Q: What is the target?

A: It is an Imm33 domain-containing immunity protein from Ornithinimicrobium, possibly just one domain of it. The binder is a nanobody, numbered sequentially along its chain rather than by an antibody scheme.

Q: These are the starting sequences.

Target: MELDAARVARIYGSPLHLPDPSEMLGLAQDAREEAWPLNGLRHRPEGGACGWFVWAGEELSADPDFFRPVHVGHLATRCPSVLPYLGLAPGWRFLIAPGYEDVWCDPSLLSPVVRRW

Starting nanobody: QVQLQESGGGLVQAGESLRLSCAASGGNLRYLNSGWFRQAPGKEREFVASITGVKGKTYAMDFVKGRFTISRDNSKNTLYLQMNSLKPEDTAVYYCAAERLGRLDPSRFLADYWGQGTQVTVSS

The predicted pose of the binder on its target:
């Protein structure tokens, strides 16, 4: 994770912000390896949350139960393909699938008024 | 970076049909929402129709329902707009557009990528 995350951050021009494995992230109930595409966005870390929210497919829901908290360290068994991207700084997003990678910065994620989860 | 190239525009008579194509490169329409906008002389650009990436769900404005059909061929990475029963009011530059999946504000299509446009002229 650390070597791959440093490479991804360097390639796309993000500062490297590795979450601690004990921190929490939001994981959609249907997000798992092979549930392509896997989509992620990072808000500012807050409390014990690293700021990541990860889901499957194209829909991002405003349902308060759409995401559930999980430890970053548990993602290795659930969605190992997302691990290289978790070092991207707050404000960054990814969308990945076999043979497809899109990584970009969305500064609006750094505003408190857009945080919903 | 995603690039979008429209083709298929031209001059047609009212009541005729025309199919617009939009070839995508540097991206994959399966992992983008994509659609068509148009801009008539002296008017603001307006949304026409869209198709979602993964599920392929379509939306179209009332002024084109029943006449225009949006579709996509994933093997060619190409978006289409089939325009039937054309009217002079459909005269406009038609733009292909795409947006990334999972927008924070889903209330409207917020294009991240635009084509150059293709002219459609419908004479009476």
């Amino acid at each position: 994770m650390e070597l791959d995350a440093a490479r991804v951050a360097r390639i796309y021009g993000s500062p490297l912000h590795l979450p601690d494995p004990s921190e929490m992230l939001g994981l959609a109930q249907d997000a798992r390896e092979e549930a392509w595409p896997l989509n992620g966005l990072r808000h500012r870390p807050e409390g014990g949350a690293c700021g990541w929210f990860v889901w499957a497919g194209e829909e991002l829901s405003a349902d308060p139960d759409f995401f559930r908290p999980v430890h970053v360290g548990h993602l290795a068994t659930r969605c190992p393909s997302v691990l290289p991207y978790l070092g991207l700084a707050p404000g960054w997003r990814f969308l990945i699938a076999p043979g497809y990678e899109d990584v970009w910065c969305d500064p609006s994620l750094l505003s408190p008024v857009v945080r919903r989860w | 970076q995603v690039q979008l190239q429209e083709s298929g525009g031209g001059l047609v008579q009212a009541g005729e049909s025309l199919r617009l194509s939009c070839a995508a490169s540097g991206g994959n329409l399966r992992y983008l929402n994509s659609g068509w906008f148009r801009q008539a002389p002296g008017k603001e650009r307006e949304f026409v129709a869209s198709i979602t990436g993964v599920k392929g769900k379509t939306y179209a404005m009332d002024f084109v329902k029943g006449r225009f059909t949006i579709s996509r061929d994933n093997s060619k990475n190409t978006l289409y707009l089939q325009m039937n029963s054309l009217k002079p009011e459909d005269t406009a530059v038609y733009y292909c557009a795409a947006e990334r999946l999972g927008r924070l504000d889903p209330s409207r299509f917020l294009a991240d990528y635009w084509g150059q446009g293709t002219q459609v002229t419908v004479s009476s």

Where is the site?

A: It spans target strand residues including L95, A97, Y100, D102 and W104, a loop running from G57 to L60, and a stretch near the C-terminus. All structures and outcomes here come from computation, with no affinity measured. Each mutant is built on and compared with the reference, the best design so far.

Q: What happens to the nanobody with L32N, R100I and L101Q?

A: In CDR1, L32 grazes target Y100. In CDR3, R100 forms a salt bridge with target D102 and packs on W104, while L101 rests against target E58 and L95. Predicted affinity is far lower, and no reliable pose emerges. Losing a charge pair and nonpolar packing together may explain it.

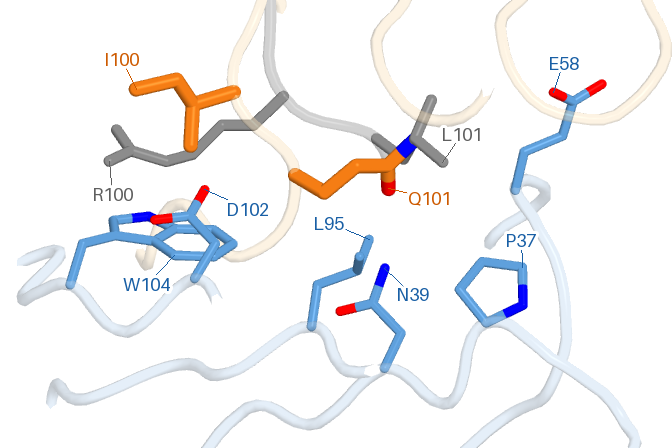
L101Q and R100I, overlaid on the reference pose near target E58, L95, D102 and W104, with old side chains gray, new ones orange and target residues blue. These views use one predicted model apiece and draw its polar contacts as dashes; the text goes by what most predictions agree on, which may be fewer bonds.

Q: And G53D, L101P and G102V?

A: G53 in CDR2 and G102 in CDR3 both hydrogen-bond to target E58 through their backbones, and G102 also bonds to target R93. L101 contributes its packing. The result is a large predicted loss, with placement uncertain. Aspartate could repel E58, and proline or valine could distort CDR3.

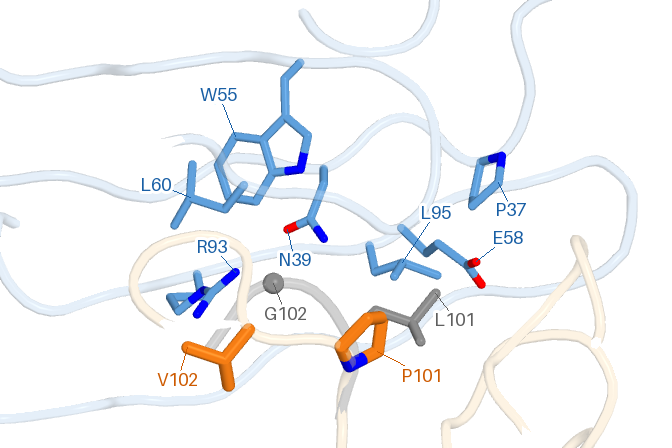
L101P and G102V, overlaid on the reference pose near target E58, R93 and L95.

Q: How about N28D, K55S and R100N?

A: N28 in CDR1 lies against target Y100. K55 in CDR2 contacts target E58 and pairs with E59, as R100 does with target D102. This mutant is expected to reduce affinity sharply and has no dependable pose. Removing two positive charges and adding a negative one probably suits this acidic surface poorly.

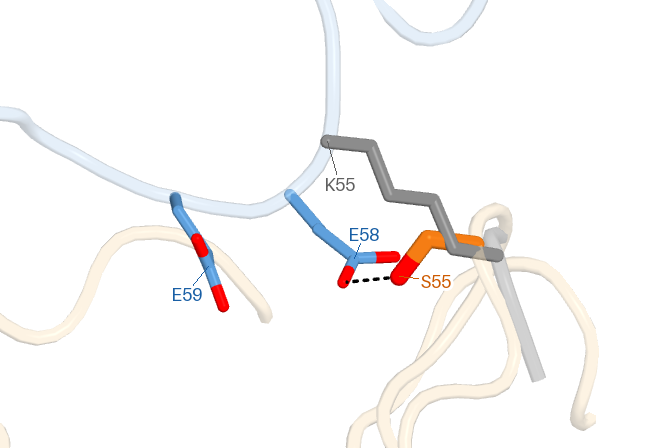
K55S beside target E58 and E59.

Q: What do N28Y, L32V and Y113M do?

A: N28 and L32 meet target Y100, the latter only lightly, and Y113 in CDR3 brushes target D102. The predicted effect is strongly negative, leaving the binding mode unresolved. These modest contacts do not reveal which substitution is responsible.

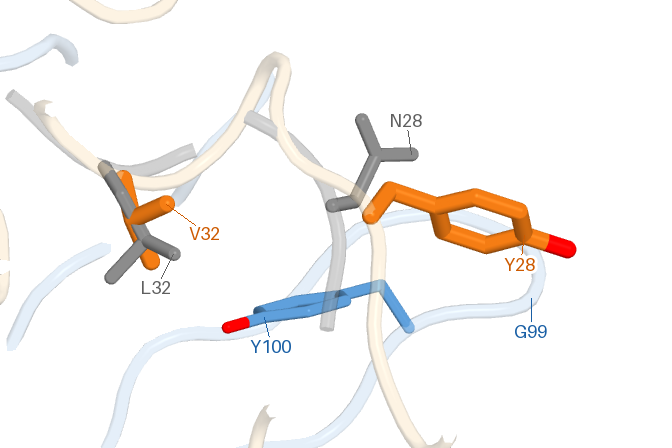
N28Y and L32V near target G99 and Y100.

Q: What about L32F alone?

A: The leucine has only its glancing contact with target Y100. Predicted affinity is lower. Phenylalanine skims target Y100 and D102 without packing firmly on either, so the contacts offer no clear explanation.

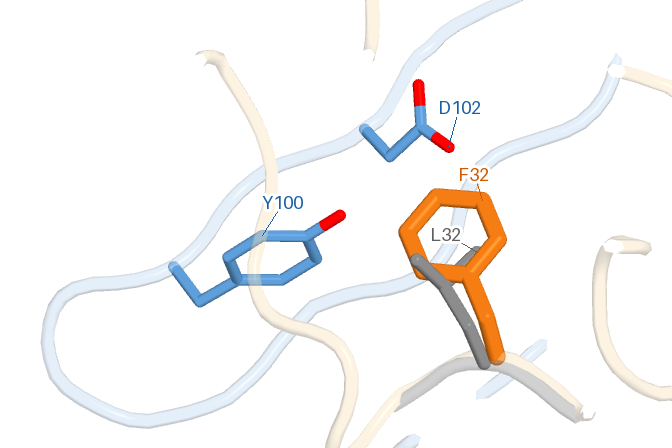
L32F near target Y100 and D102.

Q: How do Y31F, K57S and G102A fare?

A: Y31 in CDR1 sits against target P37, L95, A97 and Y100. K57 in CDR2 has no lasting contact, and G102 makes its backbone bonds. The combination is computed to be highly unfavorable and cannot be placed reliably. The missing tyrosine hydroxyl or the added methyl at 102 might matter, but neither is isolated.

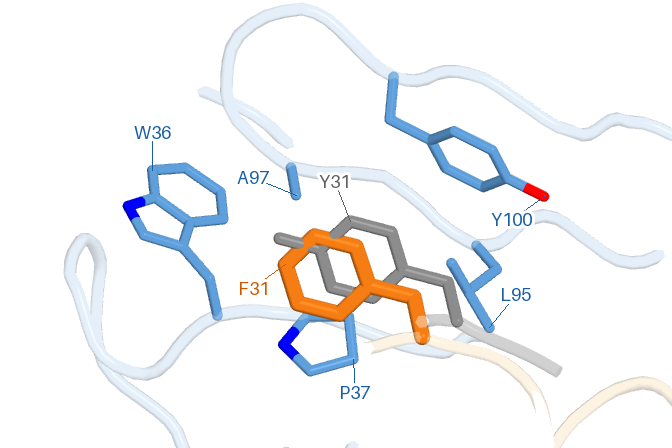
Y31F among target P37, L95, A97 and Y100.

Q: And G102N?

A: With no side chain, the glycine offers only backbone bonds to target E58 and R93. This substitution is expected to enhance affinity, and the mutant becomes the reference. Asparagine keeps both bonds and adds others to target N39 and W55 and the backbones of G57, E59 and L60, while packing against W55, E58 and E59. Its amide both donates and accepts hydrogen bonds, which probably suits this polar niche enough to outweigh losing the salt bridge from binder K55 to target E59.

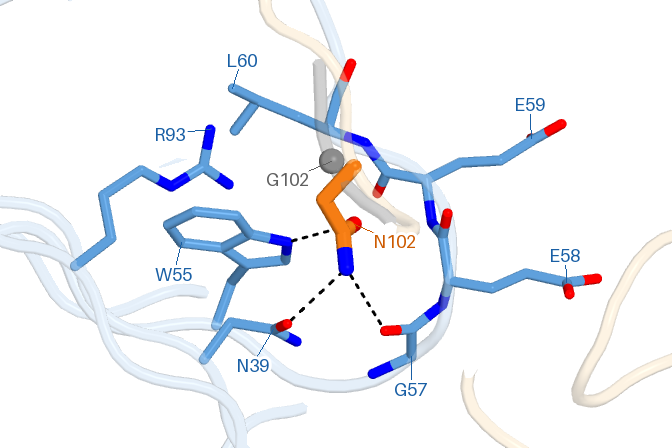
G102N with target N39, W55, R93 and the loop from G57 to L60.

Q: What does G27P do?

A: G27 in CDR1 makes only faint contact with target Y100. The predicted loss is large. Proline does pack against that tyrosine, but binder N28 loses it, Y31 loses target L95, and T52 loses its hydrogen bond to target E58. The rigid ring may reshape CDR1, trading several contacts for one.

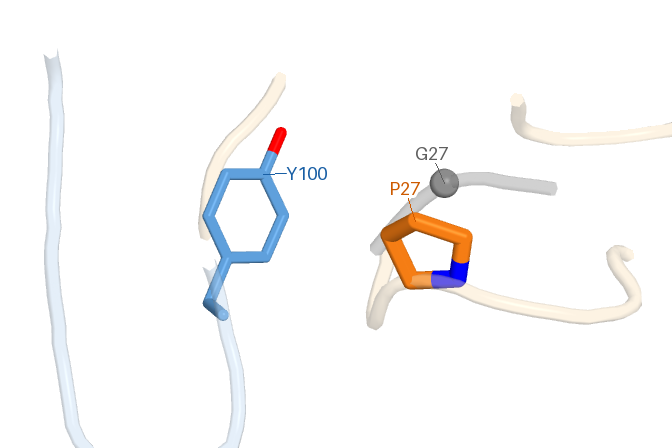
G27P beside target Y100.

Q: What about Y31L?

A: The tyrosine covers the largely nonpolar patch of target P37, L95, A97 and Y100. Predicted affinity is much lower, with no trustworthy pose. As this is the only substitution, hydrophobicity alone seems insufficient here. The shorter leucine probably cannot match tyrosine's reach and flat face.

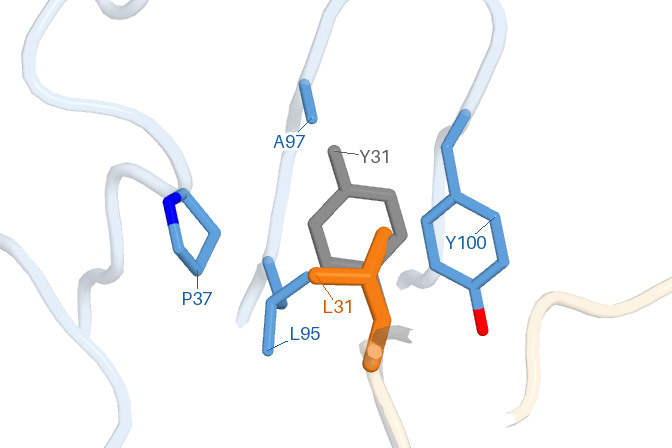
Y31L among target P37, L95, A97 and Y100.

Q: How about N102G, L104P and R108G, all in CDR3?

A: N102 holds its hydrogen-bond network, L104 leans on target L109, and R108 has no persistent contact. The predicted effect is negative. Glycine retains only the backbone bonds to target E58 and R93, and proline merely grazes its neighbors, although binder L101 gains a backbone bond to R93. Giving up the asparagine likely contributes, given its earlier predicted gain.

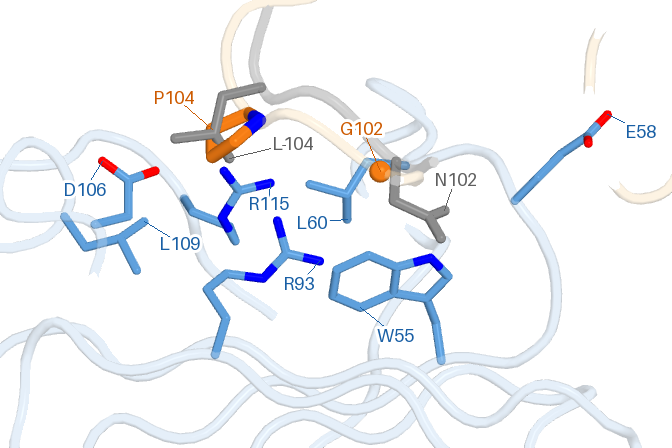
N102G and L104P near target W55, E58, R93 and L109.

Q: And Y31F, L101S and L104Q?

A: All three original residues provide packing: Y31 on the patch around target A97, L101 on target E58 and L95, and L104 on target L109. The mutant is expected to reduce affinity greatly, and its pose is uncertain. Replacing two leucines with polar residues plausibly weakens that packing, though Y31F may contribute too.

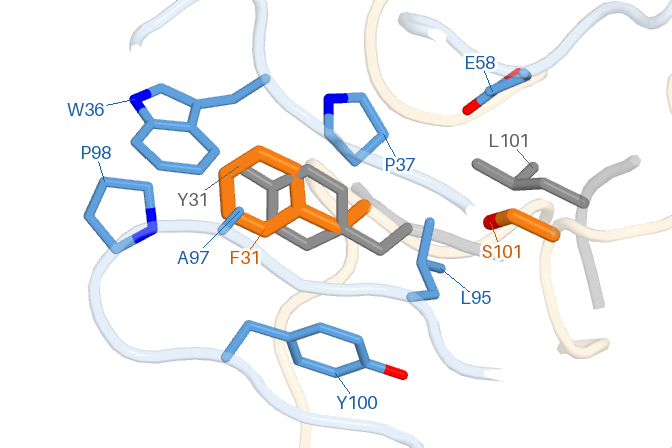
Y31F and L101S near target P37, E58, L95 and Y100.

Q: What follows from Y31W, R100I and L104F?

A: Y31 and L104 occupy their nonpolar patches, and R100 engages target D102 and W104. A large predicted loss follows, without a credible pose. The bulkier rings may fit badly, and isoleucine cannot form the salt bridge.

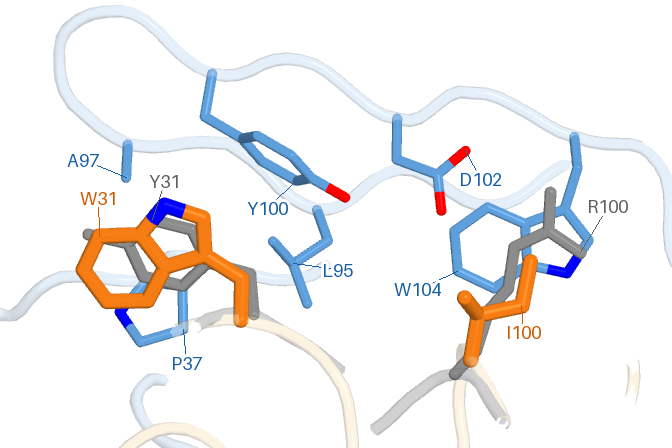
Y31W and R100I, overlaid on the reference pose near target P37, Y100, D102 and W104.

Q: What about Y31F, R103F and L104Y?

A: Alongside the packing by Y31 and L104, R103 in CDR3 just reaches target L60. This set is computed to be very unfavorable, and the complex is poorly defined. Every mutant carrying Y31F fares badly, but each has other substitutions, so a role for the hydroxyl remains unproven.

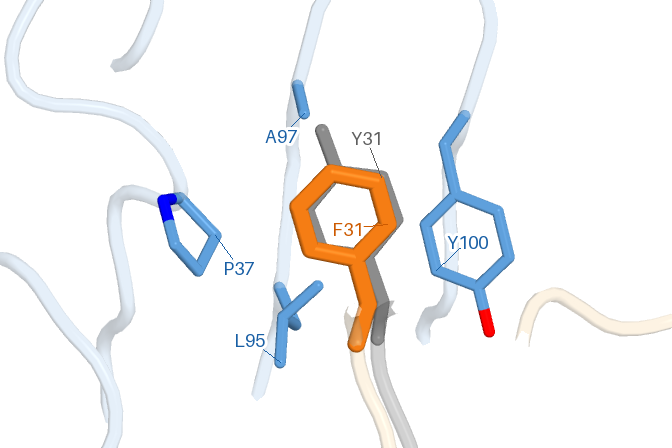
Y31F near target P37, L95, A97 and Y100.

Q: And L101M?

A: The leucine lies against target E58 and L95. Predicted affinity is higher, so methionine joins N102 in the reference. It touches the same two residues, leaving the cause unclear. A flexible, unbranched nonpolar chain may simply settle between them more easily.

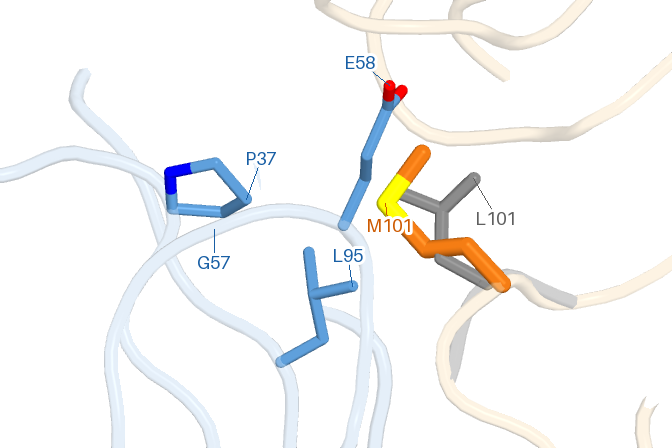
L101M near target P37, G57, E58 and L95.

Q: How do G27R, L32F and S34M fare together in CDR1?

A: G27 and L32 only brush target Y100, and S34 makes no regular contact. They give a predicted gain, and all three enter the reference. R27 forms a salt bridge with target D102, while F32 remains peripheral and M34 has no steady partner. Binder N28 adds a backbone bond to target Y100, R30 packs against that tyrosine, and N102 packs on target L60. In exchange, binder G53 and N102 lose backbone bonds to target E58, and M101 loses target L95. The new charge pair is a plausible cause, especially as L32F alone is computed to be unfavorable earlier, but R27 is never isolated.

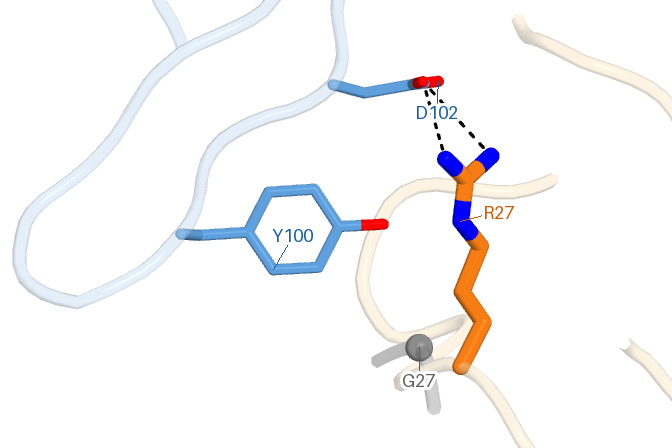
G27R near target Y100 and D102.

Q: What does N28H do?

A: N28 now both packs against target Y100 and bonds to it through the backbone. The predicted effect is strongly negative. Histidine keeps the bond but loses the packing. Binder R27 gains contacts with target E101 and D102, and M101 regains target L95, but T52, V54 and L104 lose contacts with target E58, P37 and V114, respectively. The larger ring may shift the whole nanobody.

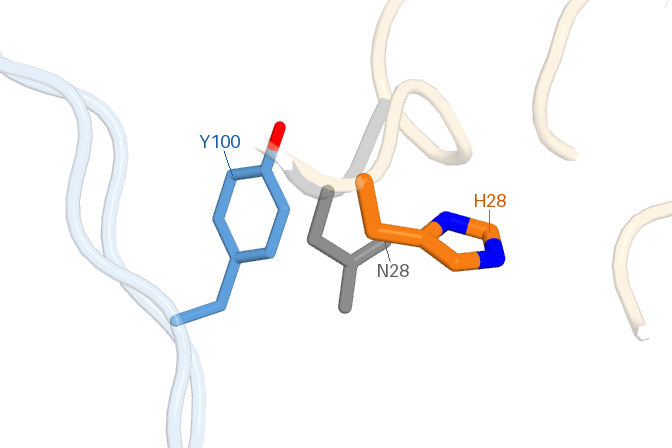
N28H beside target Y100.

Q: And G53K?

A: In this reference, G53 hardly meets target E58. The substitution is expected to reduce affinity. Lysine packs against E58 and makes a backbone bond to it, but no salt bridge. Binder M101 loses its E58 packing, and N102 loses bonds to target N39 and E59 while gaining one to E58. R27 also gains contacts with target E101 and D102. Crowding near E58 may disturb CDR3 more than the additions help.

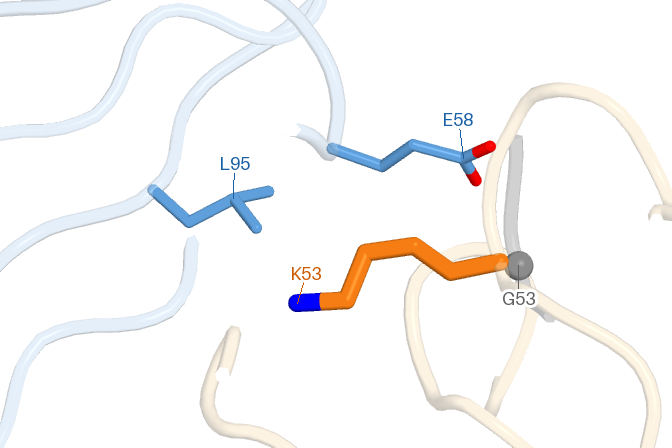
G53K near target E58 and L95.

Q: Which design is best overall?

A: It carries G27R, L32F, S34M, L101M and G102N. Its predicted affinity is far higher than the starting nanobody's, and its modelled interface is confident.

Final nanobody: QVQLQESGGGLVQAGESLRLSCAASGRNLRYFNMGWFRQAPGKEREFVASITGVKGKTYAMDFVKGRFTISRDNSKNTLYLQMNSLKPEDTAVYYCAAERMNRLDPSRFLADYWGQGTQVTVSS

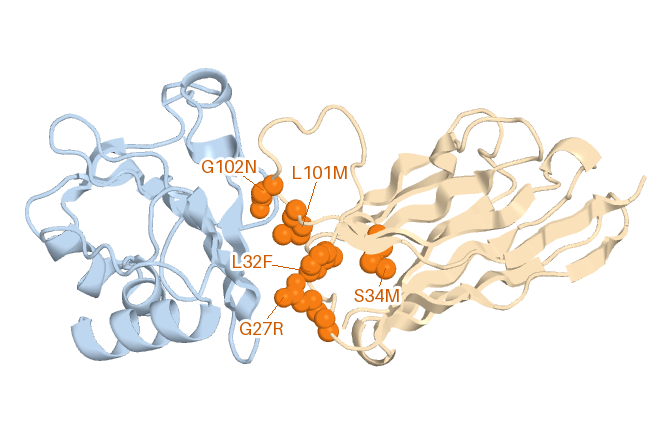
The final complex, with the target pale blue, the binder pale orange and side chains that differ from the start as orange spheres.

Q: What does this target want from a binder?

A: The predictions favor asparagine at binder position 102, bonding to target N39, W55 and the adjoining loop backbone, with methionine at 101 against target E58. They favor keeping tyrosine at 31 on the patch of target P37, L95, A97 and Y100, and the compact asparagine at 28 beside Y100.

The best design also meets the target's acids with positive side chains: R27 and R100 pair with target D102, and K55 again pairs with target E59. Binder T52 and V54 hold target E58, and L104 supplies nonpolar packing against target L109, V114 and W117. The individual value of these contacts is less certain.

The predictions disfavor proline at 27, histidine at 28, leucine at 31 and lysine at 53, along with combinations that strip away salt bridges or make the nonpolar CDR3 contacts polar. An added contact appears worthwhile only when it offsets whatever it displaces.